# A nanobody against an ACT domain-containing protein

## The starting interface

The starting design was a 125-residue nanobody (VHH), modelled against a strand and neighboring helix of an ACT domain-containing protein from Pseudomonadota. All structures and effects on binding were computed, not measured.

Target sequence: MSDCASFTVARFTVLAEAYPGLLSRVLEPFAKRDLTPDRLRAQREGEYLRVEIGLDAMPVEMLHLVAGNLGQIVGVLRVEAMEGRHIRLAA

Starting nanobody: QVQLVESGGGLVQAGGSLRLSCAASGRTFDTYDFGWFRQAPGKEREFVAAIGRSGNVMYYADSVKGRFTISRDNAKNTVYLQMNSLKPEDTAVYYCAATTDGDPFSRSGEGIDYWGQGTQVTVSS

The two are predicted to dock like this:
Amino acid sequence: MSDCASFTVARFTVLAEAYPGLLSRVLEPFAKRDLTPDRLRAQREGEYLRVEIGLDAMPVEMLHLVAGNLGQIVGVLRVEAMEGRHIRLAA
Amino acid sequence: QVQLVESGGGLVQAGGSLRLSCAASGRTFDTYDFGWFRQAPGKEREFVAAIGRSGNVMYYADSVKGRFTISRDNAKNTVYLQMNSLKPEDTAVYYCAATTDGDPFSRSGEGIDYWGQGTQVTVSS
């Protein structure tokens, strides 16, 4: 039985302390898995930074791994991961 | 071994709110990820939300984004689902689930170690 690659529309929202290295650390879990965000938005909210990262076709098996990595970053207070419809891609 | 008991279901008008509780008995509450699934009559059981054992990582199905909030209170061994802006399509039996696997997004729920008995939520239009 060949494994079909299953993908999902995913969005991550990270609320964290605002400091110079935070954004780099937020992006690292994606980069090390060869995932390029399709959308990225960071907005200062007082002493905190809200970072939203969207992917249109994220491997389903990586979603919880990335969310867990984000939760371990110094200064991250909250991570919310949203998954949409699973999509099977030909290839 | 963990036993899960849901409560807080009921009848509510559309636009209203309910808070579901899942009391977990047994040792090692803090080693489990917890989640909520729901099943409407004639439909497959679907994932709603999950919270990691650390308490700071949460997962949501797109259908409940921005309306539902999952939380856990380790001192009370209880998981909560705050449901706001309820819609008739949220009508279902809601089940609490626990797993050590860390993959609460299984569509079948086959990787779930423990299930509760369910609590009915009915949203009238």

Numbering ran sequentially along each chain, without an antibody scheme. The binder's CDR2 and adjoining framework lay along the target strand, with Asn56, Met58, Tyr60 and Asp62 forming backbone hydrogen bonds to target Val79, Ala81 and Glu83. Binder Val57 and Tyr59 sat between strand and helix, while Arg107 in CDR3 rested against target His86. In each round, replacements were made in the best binder so far, the incumbent.

## CDR2 and the target's strand edge

Round 1 combined G55Q, M58W and Y59I, and the variant was expected to be a stronger binder. Binder Ile59 met the same target residues as tyrosine (Leu63, His64, Ala67 and Ala81) with a smaller, wholly nonpolar side chain. Trp58, like methionine, lay against target Arg78 and Glu80, while position 55 made no lasting contact before or after. Binder Tyr60 lost its packing against target Glu80. A better fit was plausible, but this round could not apportion credit. All three replacements were carried forward.

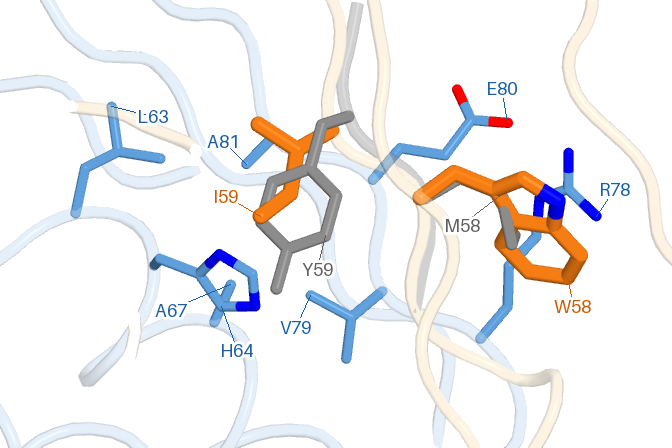
Y59I and M58W are shown near target Leu63, His64, Arg78 and Glu80, with old side chains gray, new ones orange and target residues blue. These views use one predicted model apiece and draw its polar contacts as dashes; the text follows the consensus of the predictions, so the two can differ.

Round 2 tried N56V, which was expected to hurt. Valine kept the backbone pairing with target Val79 and leaned on Arg78, but lacked the amide that had hydrogen-bonded to the backbone of target Gly71. Binder Trp58 also lost contact with target Glu80. The missing polar bond probably contributed, and Asn56 stayed.

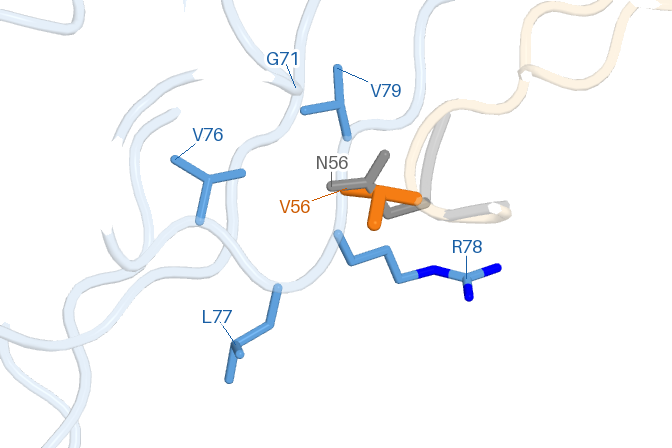
N56V is shown beside target Gly71, Arg78 and Val79.

Round 3 introduced V57I, W58L and S106L, leaving the nanobody far less likely to bind, by the model. In the incumbent, Val57 had contacted target Ala67 and Val79, Trp58 had covered target Arg78 and Glu80, and Ser106 had only grazed the helix. The variant could not be placed reliably, so contacts could not identify the cause. It was discarded.

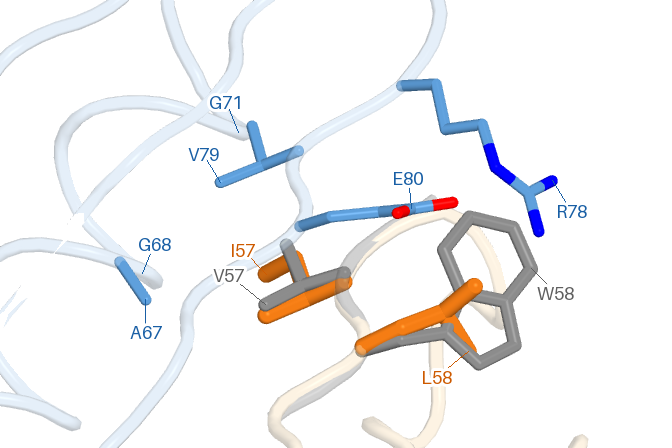
W58L and V57I are shown with target Ala67, Arg78, Val79 and Glu80.

In round 4, V57I, W58E and I59Y together were expected to give a much weaker binder. They enlarged both side chains facing target Ala67 and put an acid where tryptophan had met target Glu80. Crowding or repulsion might have been responsible, but no dependable complex emerged to distinguish them, and the incumbent stood.

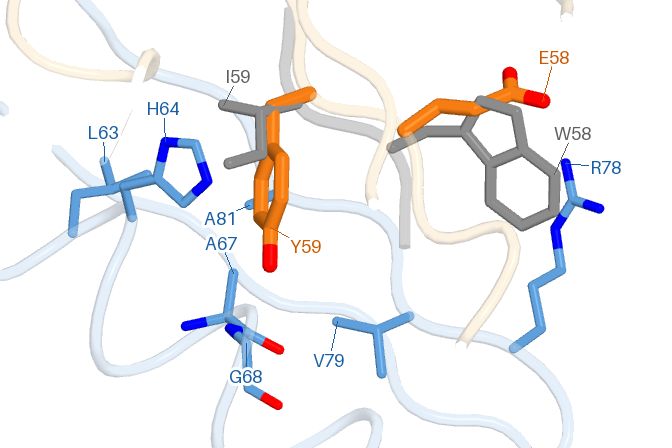
I59Y and W58E are overlaid on the earlier pose near target His64, Ala67, Arg78 and Ala81.

## Side chains along the helix and strand

Round 5 made I59L, which was expected to hurt greatly. Isoleucine had fitted among target Leu63, His64, Ala67 and Ala81, whereas its isomer left the binding geometry uncertain. Because the two share size and hydrophobicity, the position of the branch appeared to matter.

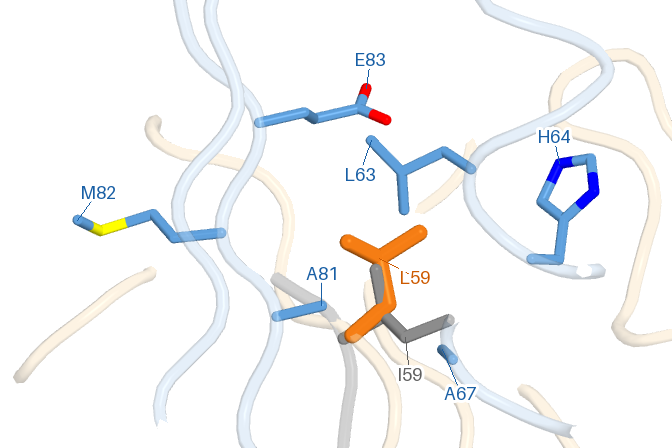
I59L is shown among target Leu63, His64, Ala67 and Ala81.

With V57S in round 6, the model found binding far less likely. No reliable arrangement was predicted. Small, polar serine presumably could not replace valine's nonpolar contact with target Ala67 and Val79.

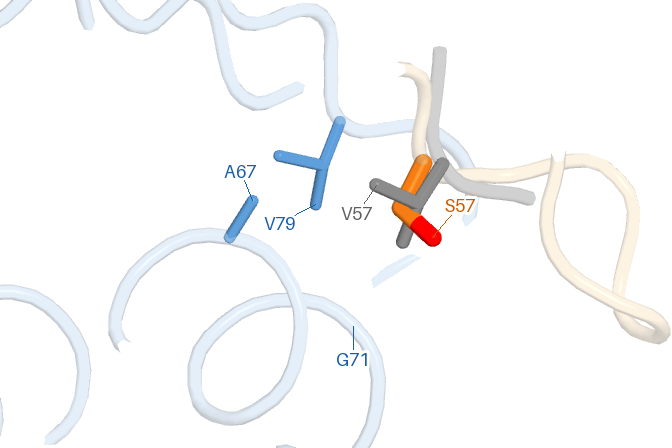
V57S is shown near target Ala67, Gly71 and Val79.

Round 7 tested V57I alone, and a weaker binder was expected. Isoleucine retained target Ala67 and Val79 and also reached Gly68 and Gly71. Its extra carbon may have crowded the helix, so touching more residues did not imply fitting better. Val57 was kept.

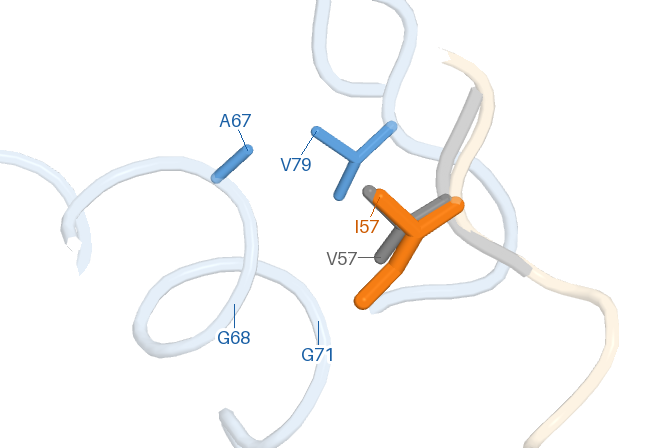
V57I is shown against target Ala67, Gly68, Gly71 and Val79.

W58E, in round 8, was expected to hurt severely. Glutamate preserved the backbone pairing and formed a salt bridge with target Arg78, but also lay near the negative charge of target Glu80. Binder Tyr60 gained contact with target Glu80 and Met82, while binder Asp62 lost Met82. Repulsion and the loss of tryptophan's broad surface probably outweighed the salt bridge.

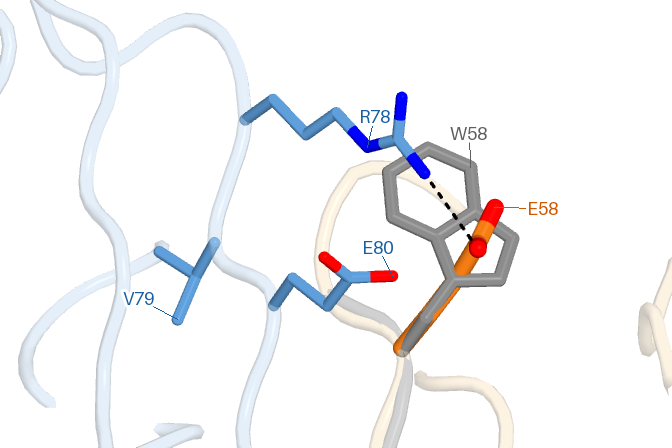
W58E is shown beside target Arg78, Val79 and Glu80.

Round 9 introduced I59V, which made binding less likely, by the model. Valine still touched target His64 and Ala81 but no longer reached Leu63 or Ala67, suggesting an underfilled site. New contacts from binder Tyr60 to target Met82, and from binder Pro104 to target His64 and Leu65, evidently did not compensate.

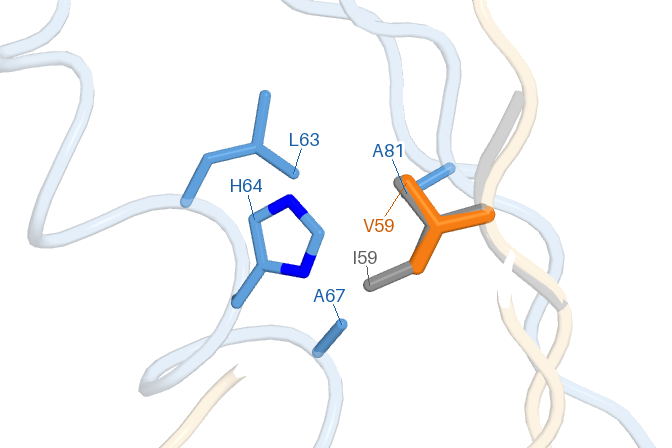
I59V is shown with target Leu63, His64, Ala67 and Ala81.

Round 10 applied I59Y, and the result was expected to be a much weaker binder. Isoleucine's seat between helix and strand gave way to an uncertain placement. Tyrosine had been accommodated in the starting design, so its bulk alone was an incomplete explanation. The comparison supported Ile59 specifically in the presence of binder Gln55 and Trp58.

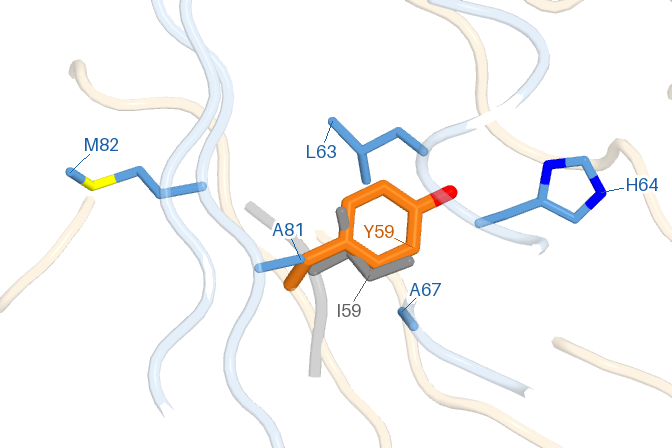
I59Y is shown among target Leu63, His64, Ala67, Ala81 and Met82.

In round 11, N56Q left the design far less likely to bind, by the model. Glutamine kept an amide, yet yielded no convincing complex. Its added length may have carried that group past the spot from which asparagine bonded to target Gly71.

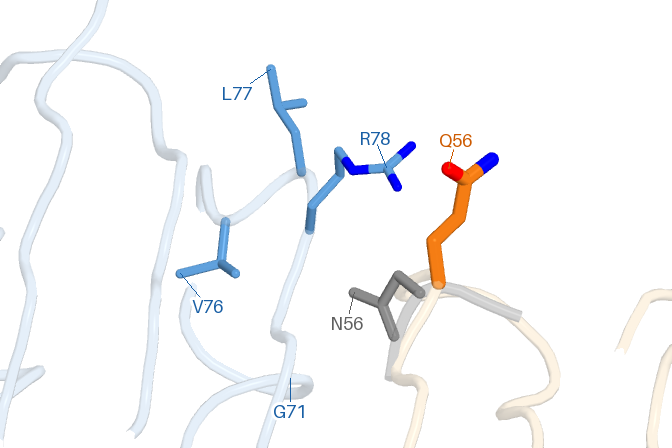
N56Q is shown near target Gly71, Val76, Leu77 and Arg78.

Round 12 combined N56D, I59R and S106G, which were expected to hurt greatly. Aspartate could not donate asparagine's hydrogen bond to target Gly71, arginine brought charge to a largely nonpolar site, and glycine removed a side chain that had brushed target Val60 and His64. Without a trustworthy structure, none could be singled out. The round 1 design remained the incumbent.

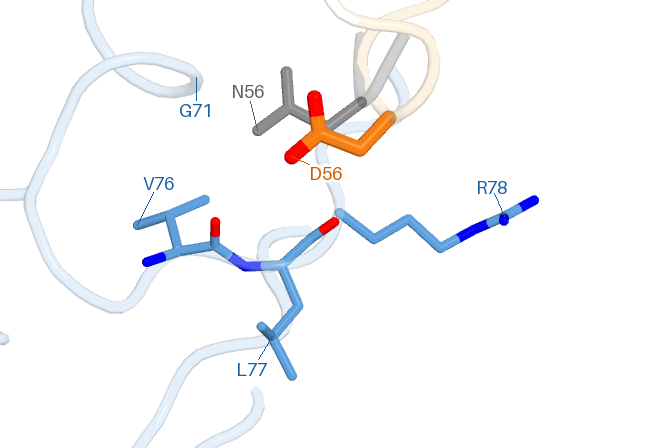
N56D is overlaid on the earlier pose beside target Gly71, Val76, Leu77 and Arg78.

## CDR3 and CDR2 around the target helix

Round 13 made R107S, and the model found the nanobody more likely to bind. The incumbent's arginine had only skimmed target Val60, whereas serine hydrogen-bonded to target His64 and Glu83. A short polar side chain seemed to suit this space better than a long, flexible one. Ser107 joined the incumbent.

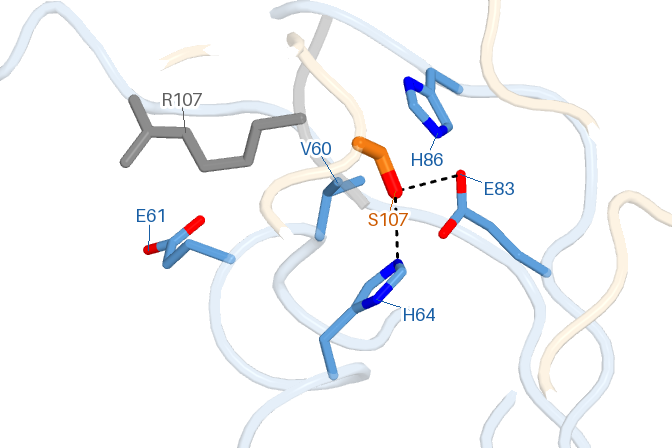
R107S is shown with target Val60, His64, Glu83 and His86.

Round 14 tested V57I in this background, where it was expected to hurt. Isoleucine again added target Gly68 and Gly71 to valine's contacts. Meanwhile, binder Asn56 and Ser107 lost hydrogen bonds to target Val76 and His64, respectively, and binder Trp58 parted from target Glu80. The extra bulk may have displaced the surrounding interface, and Val57 was retained.

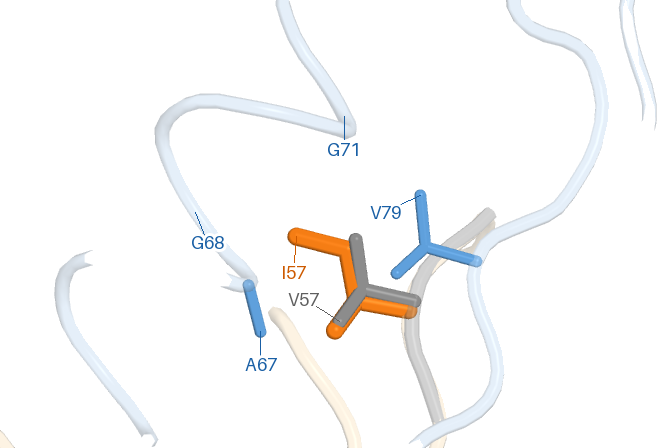
V57I is shown beside target Ala67, Gly68, Gly71 and Val79.

F105T, in round 15, was expected to help. Phenylalanine had lain against target His64 and bonded to it through the backbone, while threonine merely grazed target Glu83. Binder Asp103 now packed against His64 and hydrogen-bonded to it. Binder Phe47 and Ser107 lost their interactions with that histidine, and the salt bridge from binder Glu44 to target Arg88 disappeared. The benefit may have come indirectly from loop rearrangement, although the contacts did not clearly explain it. Thr105 was carried forward.

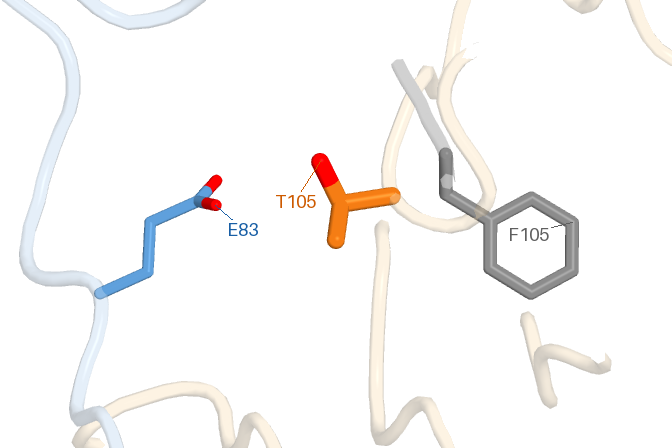
F105T is shown near target Glu83, with the old binder overlaid on the new pose.

Round 16 introduced P104K, and the variant was expected to be a weaker binder. Proline had rested on target His64, but lysine found no consistent partner. Binder Asp103 lost its hold on His64 and binder Trp58 left target Glu80, although binder Phe47 regained the histidine. Proline's rigid ring probably helped position the loop, and it stayed.

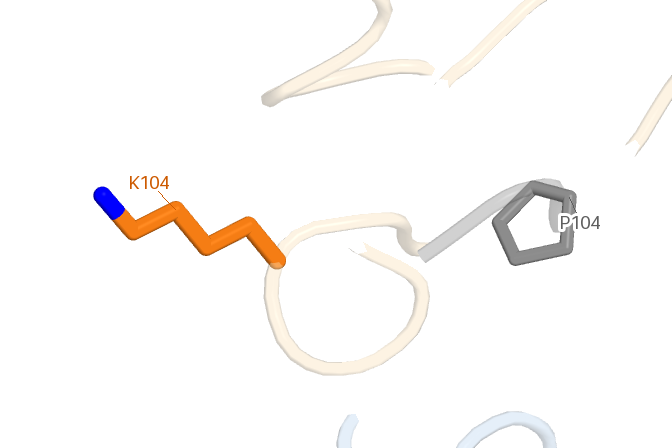
P104K is shown with the old binder overlaid on the new pose and no target residue close enough to draw.

Round 17 combined V57W, W58I and G102Y, making binding far less likely, by the model. Large rings replaced the valine beside target Ala67 and the glycine near target His64, while position 58 lost its aromatic surface. Crowding was plausible, but the binder's placement was too uncertain to assign a cause. None was adopted.

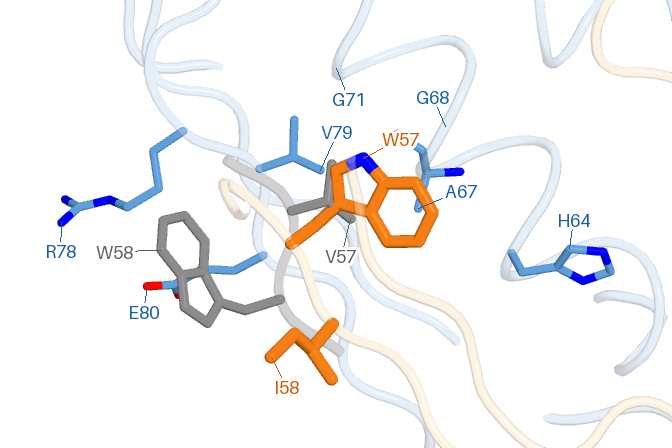
V57W and W58I are shown with target Ala67, Gly71, Arg78, Val79 and Glu80.

## The whole interface

The best design came from round 15 and carried G55Q, M58W, Y59I, F105T and R107S. Its interface was confidently predicted, and it was expected to be a much stronger binder than the starting nanobody.

Final nanobody: QVQLVESGGGLVQAGGSLRLSCAASGRTFDTYDFGWFRQAPGKEREFVAAIGRSQNVWIYADSVKGRFTISRDNAKNTVYLQMNSLKPEDTAVYYCAATTDGDPTSSSGEGIDYWGQGTQVTVSS

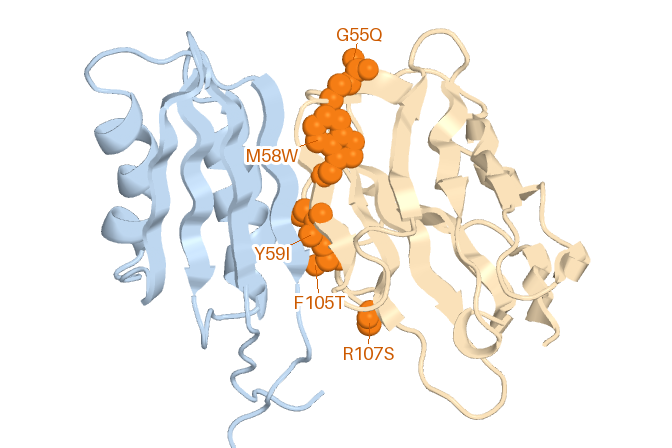
The final complex is shown with the target pale blue, the binder pale orange and side chains differing from the start as orange spheres.

The predictions favored a binder whose positions 56, 58, 60 and 62 paired backbone to backbone with target Val79, Ala81 and Glu83. Along this segment, they preferred asparagine's short amide at 56 for the backbone of target Gly71 and Val76, compact valine at 57, broad tryptophan at 58 over target Arg78 and Glu80, and isoleucine at 59 between helix and strand. In CDR3, they favored Asp103 and Pro104 against target His64, with small polar residues at 105 and 107, although neither of those kept a steady target contact in the final complex.

The predictions argued against removing or extending the amide at binder position 56, enlarging 57 or making it small and polar, placing an acid at 58, or exchanging Pro104 for lysine. At 59, even the close relatives leucine and valine were disfavored, suggesting that this target called for a particular shape as well as hydrophobicity.